Biochemist: A histidine sits on a strand amid this site, with phenylalanines and several basic side chains around it. The target is the S1 motif domain of polyribonucleotide nucleotidyltransferase from Sorangium cellulosum: GATYKGTVKRITDFGAFVEILPNTDGLLHISEMAHTRVERVEDVVKEGDSLDVKVLSVDREGKIRLSRR

The binder is a nanobody, numbered sequentially along its chain, and starts as: AVQLQASGGGFVQPGGSLRLSCAASGFYVSYYTMGWFRQAPGKEREFVSAIRGLRGSTYYADSVKGRFTISRDNSKNTVYLQMNSLRAEDTATYYCAREDPLNYGGRMTEKDVDVWGQGTQVTVSS

Structural biologist: Every structure and binding effect here is computed rather than measured. Each mutant is compared with the template, the best design so far.

Biochemist: What does arginine 55 to leucine do? In CDR2, its backbone hydrogen-bonds to the target's Asp13.

Structural biologist: It is predicted to weaken binding, so the template stays. No reliable pose emerges, and a backbone bond alone doesn't explain why this side chain matters.

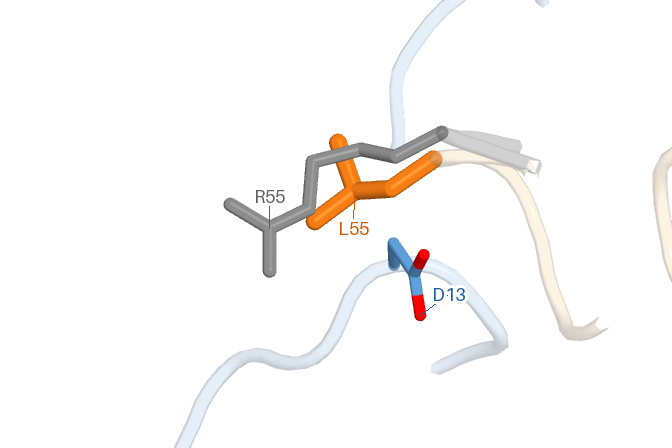
Arginine 55 to leucine, overlaid on the template's pose near Asp13, with the old side chain gray, the new orange and the target blue. Each close-up shows one of several predicted models, with close polar atoms joined by dashes; the text follows the consensus of the predictions, so the two can differ.

Biochemist: And tyrosine 28 to phenylalanine, in CDR1, where the ring rests against target Arg37?

Structural biologist: Predicted binding is about the same, and the change isn't kept. Phenylalanine also meets Arg37, suggesting the hydroxyl adds little.

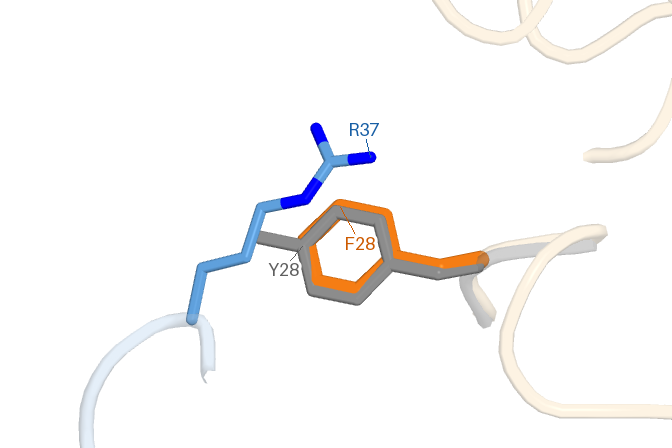
Tyrosine 28 to phenylalanine beside target Arg37.

Biochemist: Take tyrosine 31 to histidine with leucine 102 to tryptophan. The tyrosine touches target Ile30 and Ser31 and hydrogen-bonds to Val38's backbone. The leucine, in CDR3, lies against target Leu27, Lys63 and Arg65.

Structural biologist: The modelled interface holds roughly level, and neither is kept. Histidine loses Ser31 and the Val38 bond, while tryptophan adds target Phe17, Gly26 and Ile64. A loss and a gain may cancel.

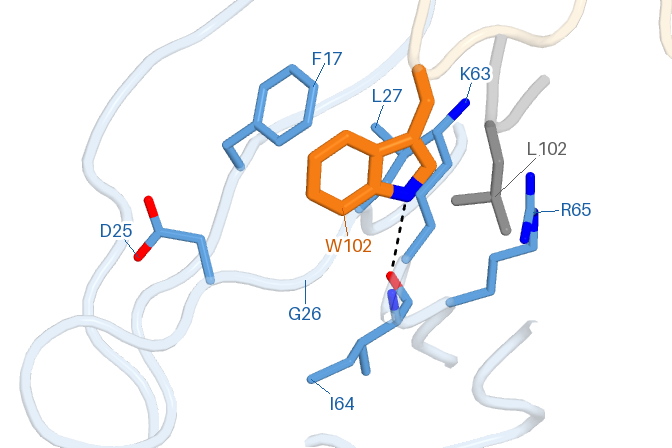
Leucine 102 to tryptophan among target Phe17, Leu27, Lys63, Ile64 and Arg65.

Biochemist: What about tyrosine 32 to arginine with arginine 55 to serine? The originals contact target His29 and Asp13, respectively.

Structural biologist: That mutant is predicted to bind far more weakly. It has no dependable pose. Removing a ring from beside the histidine may hurt, but either change could be responsible.

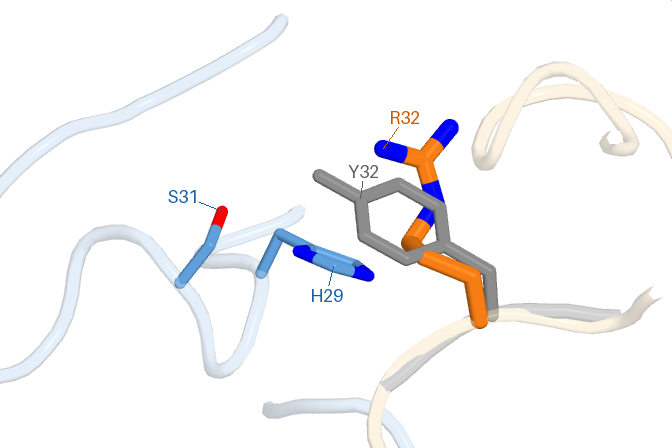
Tyrosine 32 to arginine, overlaid on the template's pose near target His29 and Ser31.

Biochemist: How about leucine 54 to tyrosine with glycine 105 to aspartate? The CDR2 leucine meets target Asp13, Ile30 and Arg40, while the CDR3 glycine has no lasting partner.

Structural biologist: The modelled interface improves, and both enter the template. Tyrosine adds target Val41 and a hydrogen bond to Glu42, and binder Arg55 gains salt bridges to target Asp13 and Glu42. The aspartate makes no steady contact, though its charge may suit this basic site, so the credit is uncertain.

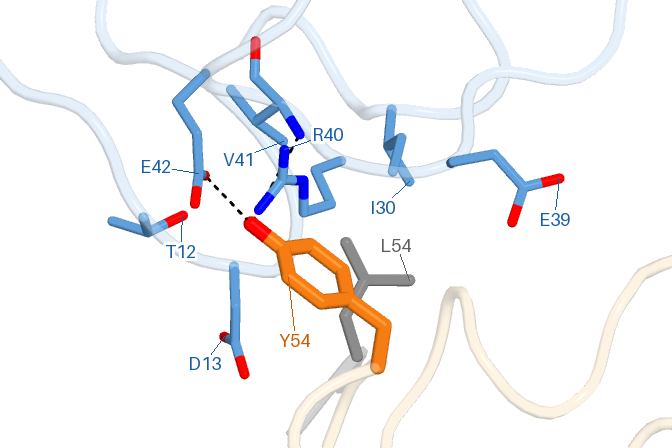
Leucine 54 to tyrosine among target Asp13, Ile30, Arg40, Val41 and Glu42.

Biochemist: Then tyrosine 28 to phenylalanine, tyrosine 54 to arginine and methionine 108 to phenylalanine? The first two have the contacts just described, and the CDR3 methionine has none that persist.

Structural biologist: Together they are predicted to improve binding, and all carry forward. Phe28 keeps target Arg37, Arg54 touches only target Arg40, and Phe108 finds no partner. Binder Arg55 loses its bridges, but Asp105 now pairs with target Lys63, Tyr104 leans on that lysine, and Leu102 reaches target Asp59. Better seating of CDR3 may outweigh CDR2's losses, though no single change can claim it.

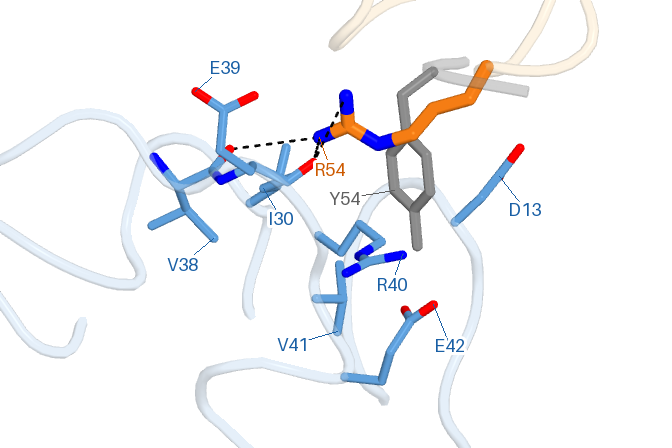
Tyrosine 54 to arginine near target Asp13, Arg40 and Glu42.

Biochemist: What of phenylalanine 28 to tryptophan, against target Arg37, with aspartate 105 to arginine, at the bridge to target Lys63?

Structural biologist: Predicted binding is weaker. Tryptophan still meets Arg37. The arginine pairs with target Glu61 but sits near Lys63, so repulsion replacing attraction is a plausible cause, though the larger ring could contribute.

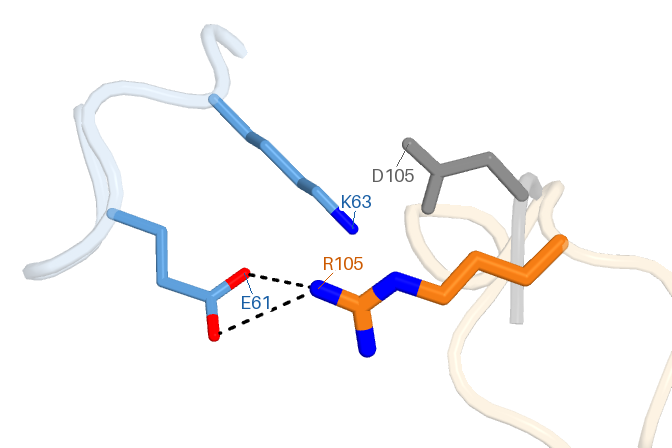
Aspartate 105 to arginine with target Glu61 and Lys63.

Biochemist: And arginine 54 to glycine alone, where the side chain lies along target Arg40?

Structural biologist: This is predicted to impair binding. Glycine only grazes target Asp13, although binder Arg55 regains its bridge there. Lost packing or a floppier loop could account for it.

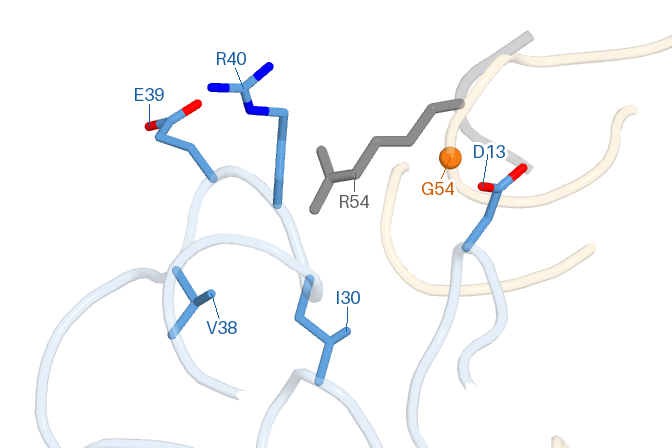
Arginine 54 to glycine near target Asp13, Glu39 and Arg40.

Biochemist: Consider tyrosine 31 to isoleucine, proline 101 to aspartate and tyrosine 104 to leucine. Tyr31 bonds to target Val38, Pro101 rests on target His29, and Tyr104 contacts target Phe14, Phe17, Leu27 and Lys63.

Structural biologist: The modelled interface deteriorates sharply, leaving no trustworthy pose. Two aromatic rings go and a charge replaces a packing residue, and any of these might be costly.

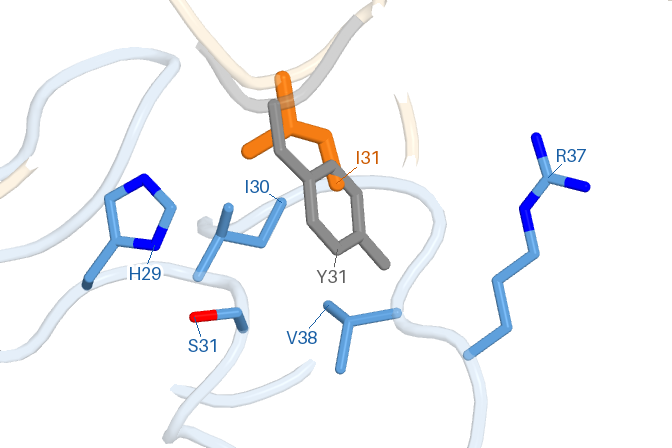
Tyrosine 31 to isoleucine, overlaid on the template's pose near target Ile30, Ser31 and Val38.

Biochemist: What about just tyrosine 31 to phenylalanine, at those contacts with target Ile30, Ser31 and Val38?

Structural biologist: Predicted binding is much weaker, and the pose is uncertain. Only the hydroxyl is removed, which suggests that its hydrogen bond to Val38's backbone anchors CDR1.

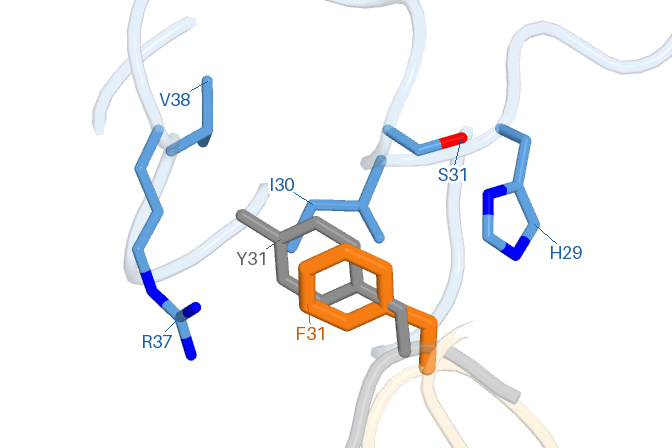
Tyrosine 31 to phenylalanine with target His29, Ile30, Ser31 and Val38.

Biochemist: And aspartate 100 to glutamate, at CDR3's salt bridge with target Arg65?

Structural biologist: The mutant is predicted to bind more weakly. The bridge survives, so the contacts don't explain it. Perhaps the extra methylene fits the spacing less comfortably.

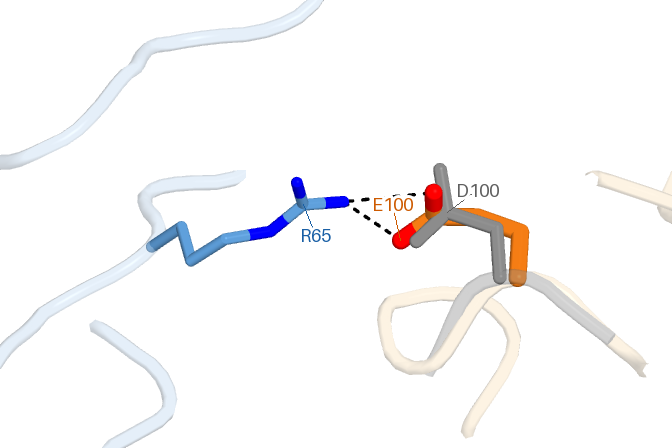
Aspartate 100 to glutamate beside target Arg65.

Biochemist: How does serine 30 to aspartate fare? That CDR1 serine has no regular contact with the target.

Structural biologist: It is predicted to strengthen binding greatly, and joins the template. The aspartate forms a salt bridge with target Arg37, and binder Tyr32 gains a hydrogen bond to target Ser31. Binder Arg54 now lies near Arg37's like charge, but the new pairing apparently outweighs that.

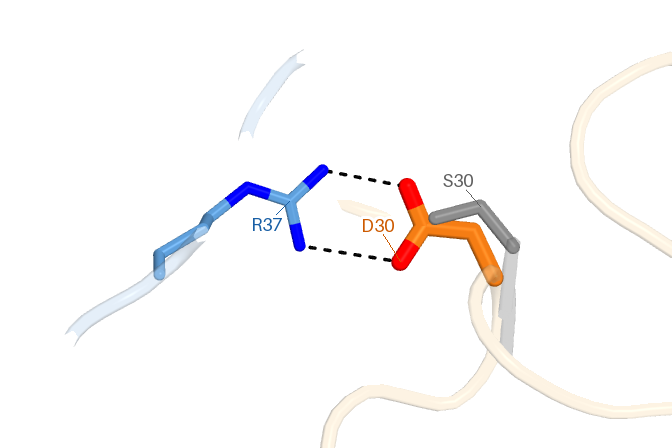
Serine 30 to aspartate beside target Arg37.

Biochemist: Now aspartate 30 to serine with tyrosine 31 to aspartate? Both originals touch target Arg37, and the tyrosine still bonds to target Val38.

Structural biologist: Predicted binding is far weaker, with no settled pose. An acid one position along seems unable to replace both the salt bridge and the tyrosine.

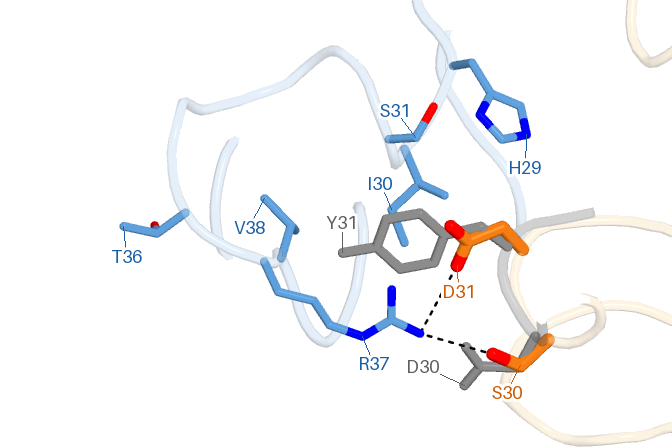
Aspartate 30 to serine and tyrosine 31 to aspartate near target Ile30, Arg37 and Val38.

Biochemist: What about arginine 54 to tyrosine with lysine 111 to glutamate? The arginine now touches target Asp13 and bonds to Glu39's backbone. The CDR3 lysine sits near target Arg60.

Structural biologist: The pair is predicted to impair binding severely. Yet tyrosine packs broadly and hydrogen-bonds to target Val41 and Glu42, while glutamate removes a like-charge encounter without finding a partner. These contacts don't account for the result, and neither change is isolated.

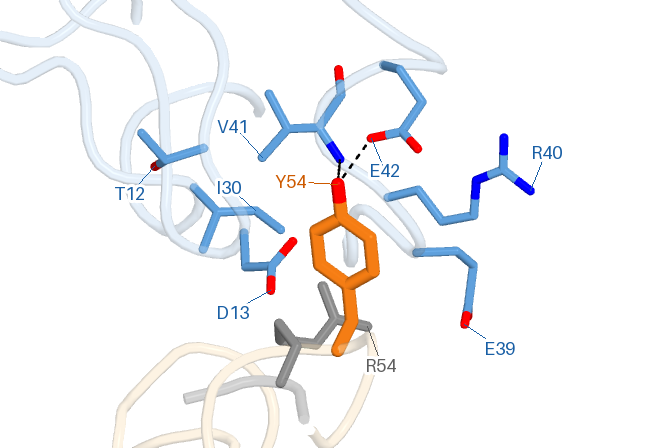
Arginine 54 to tyrosine among target Asp13, Glu39, Val41 and Glu42.

Biochemist: And phenylalanine 28 to asparagine, aspartate 30 to serine and tyrosine 31 to aspartate? All three originals contact target Arg37.

Structural biologist: The modelled interface deteriorates greatly, and no convincing pose remains. Stripping away the rings and the paired acid around that arginine probably costs CDR1 its hold.

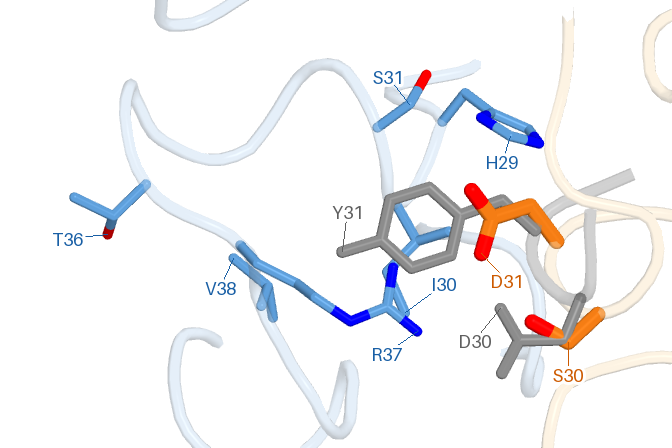
Aspartate 30 to serine and tyrosine 31 to aspartate with target His29, Arg37 and Val38.

Biochemist: Take aspartate 100 to asparagine with tyrosine 104 to phenylalanine. One pairs with target Arg65, and the other covers the target's Phe14 and Phe17 patch.

Structural biologist: This mutant is predicted to bind much more weakly. Neutral asparagine loses the bridge, and phenylalanine loses Phe14. Binder Tyr32 and Asp105 also lose their bonds to target Ser31 and Lys63. The missing charge, the missing hydroxyl or both may be responsible.

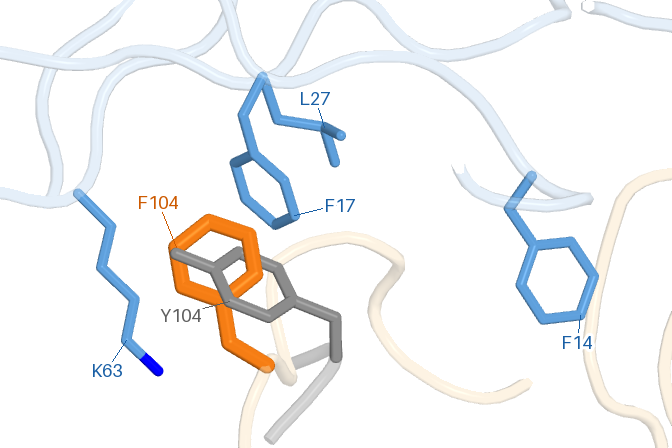
Tyrosine 104 to phenylalanine among target Phe14, Phe17, Leu27 and Lys63.

Biochemist: What does asparagine 103 to aspartate do? That CDR3 residue only brushes target Lys63.

Structural biologist: It is predicted to weaken binding greatly. Aspartate hardly engages Lys63 either, and binder Tyr104 loses its contact there, while Arg54 gains a bridge to target Glu39. The loop may be disturbed, but the contacts don't explain so large an effect.

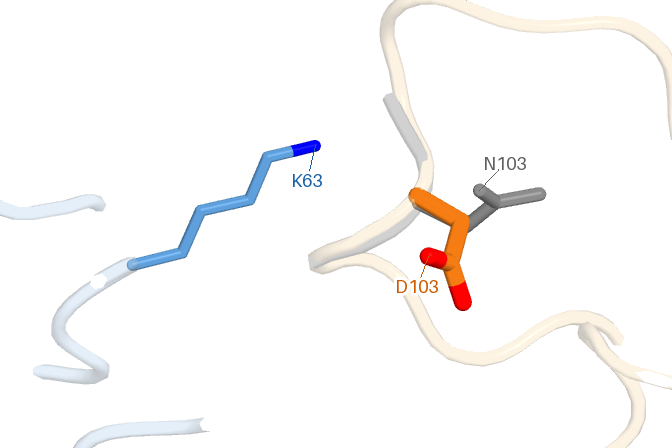
Asparagine 103 to aspartate beside target Lys63.

Biochemist: Which design comes out best overall?

Structural biologist: The template carrying tyrosine 28 to phenylalanine, serine 30 to aspartate, leucine 54 to arginine, glycine 105 to aspartate and methionine 108 to phenylalanine. It has a confidently modelled interface and is predicted to bind far more tightly than the start: AVQLQASGGGFVQPGGSLRLSCAASGFFVDYYTMGWFRQAPGKEREFVSAIRGRRGSTYYADSVKGRFTISRDNSKNTVYLQMNSLRAEDTATYYCAREDPLNYDGRFTEKDVDVWGQGTQVTVSS

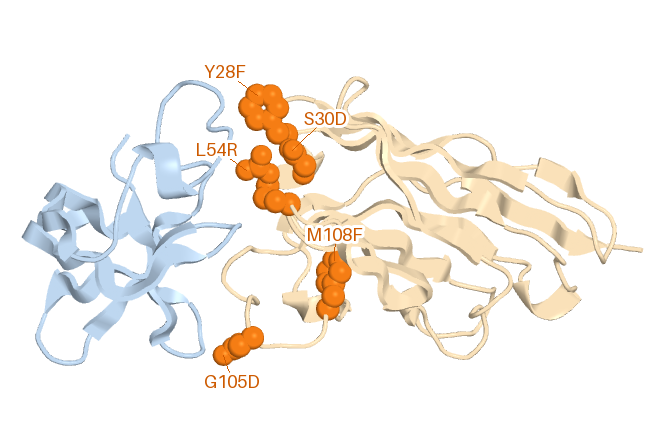
The whole complex, with the target pale blue, the binder pale orange and side chains differing from the start as orange spheres.

Biochemist: So what does this target want from a binder?

Structural biologist: The predictions favor well-placed aspartates at binder positions 30, 100 and 105, facing target Arg37, Arg65 and Lys63. They favor tyrosine at 31, hydroxyl included, while either tyrosine or phenylalanine serves at 28. Binder Tyr32 and Pro101 rest on target His29, and Leu102 and Tyr104 cover the hydrophobic patch around target Leu27. In CDR2, arginine is preferred to glycine at 54 and to leucine at 55.

They argue against lengthening binder Asp100, and against adding acid indiscriminately, as at 103. Even on this basic site, a negative charge seems most useful where it can reach a partner.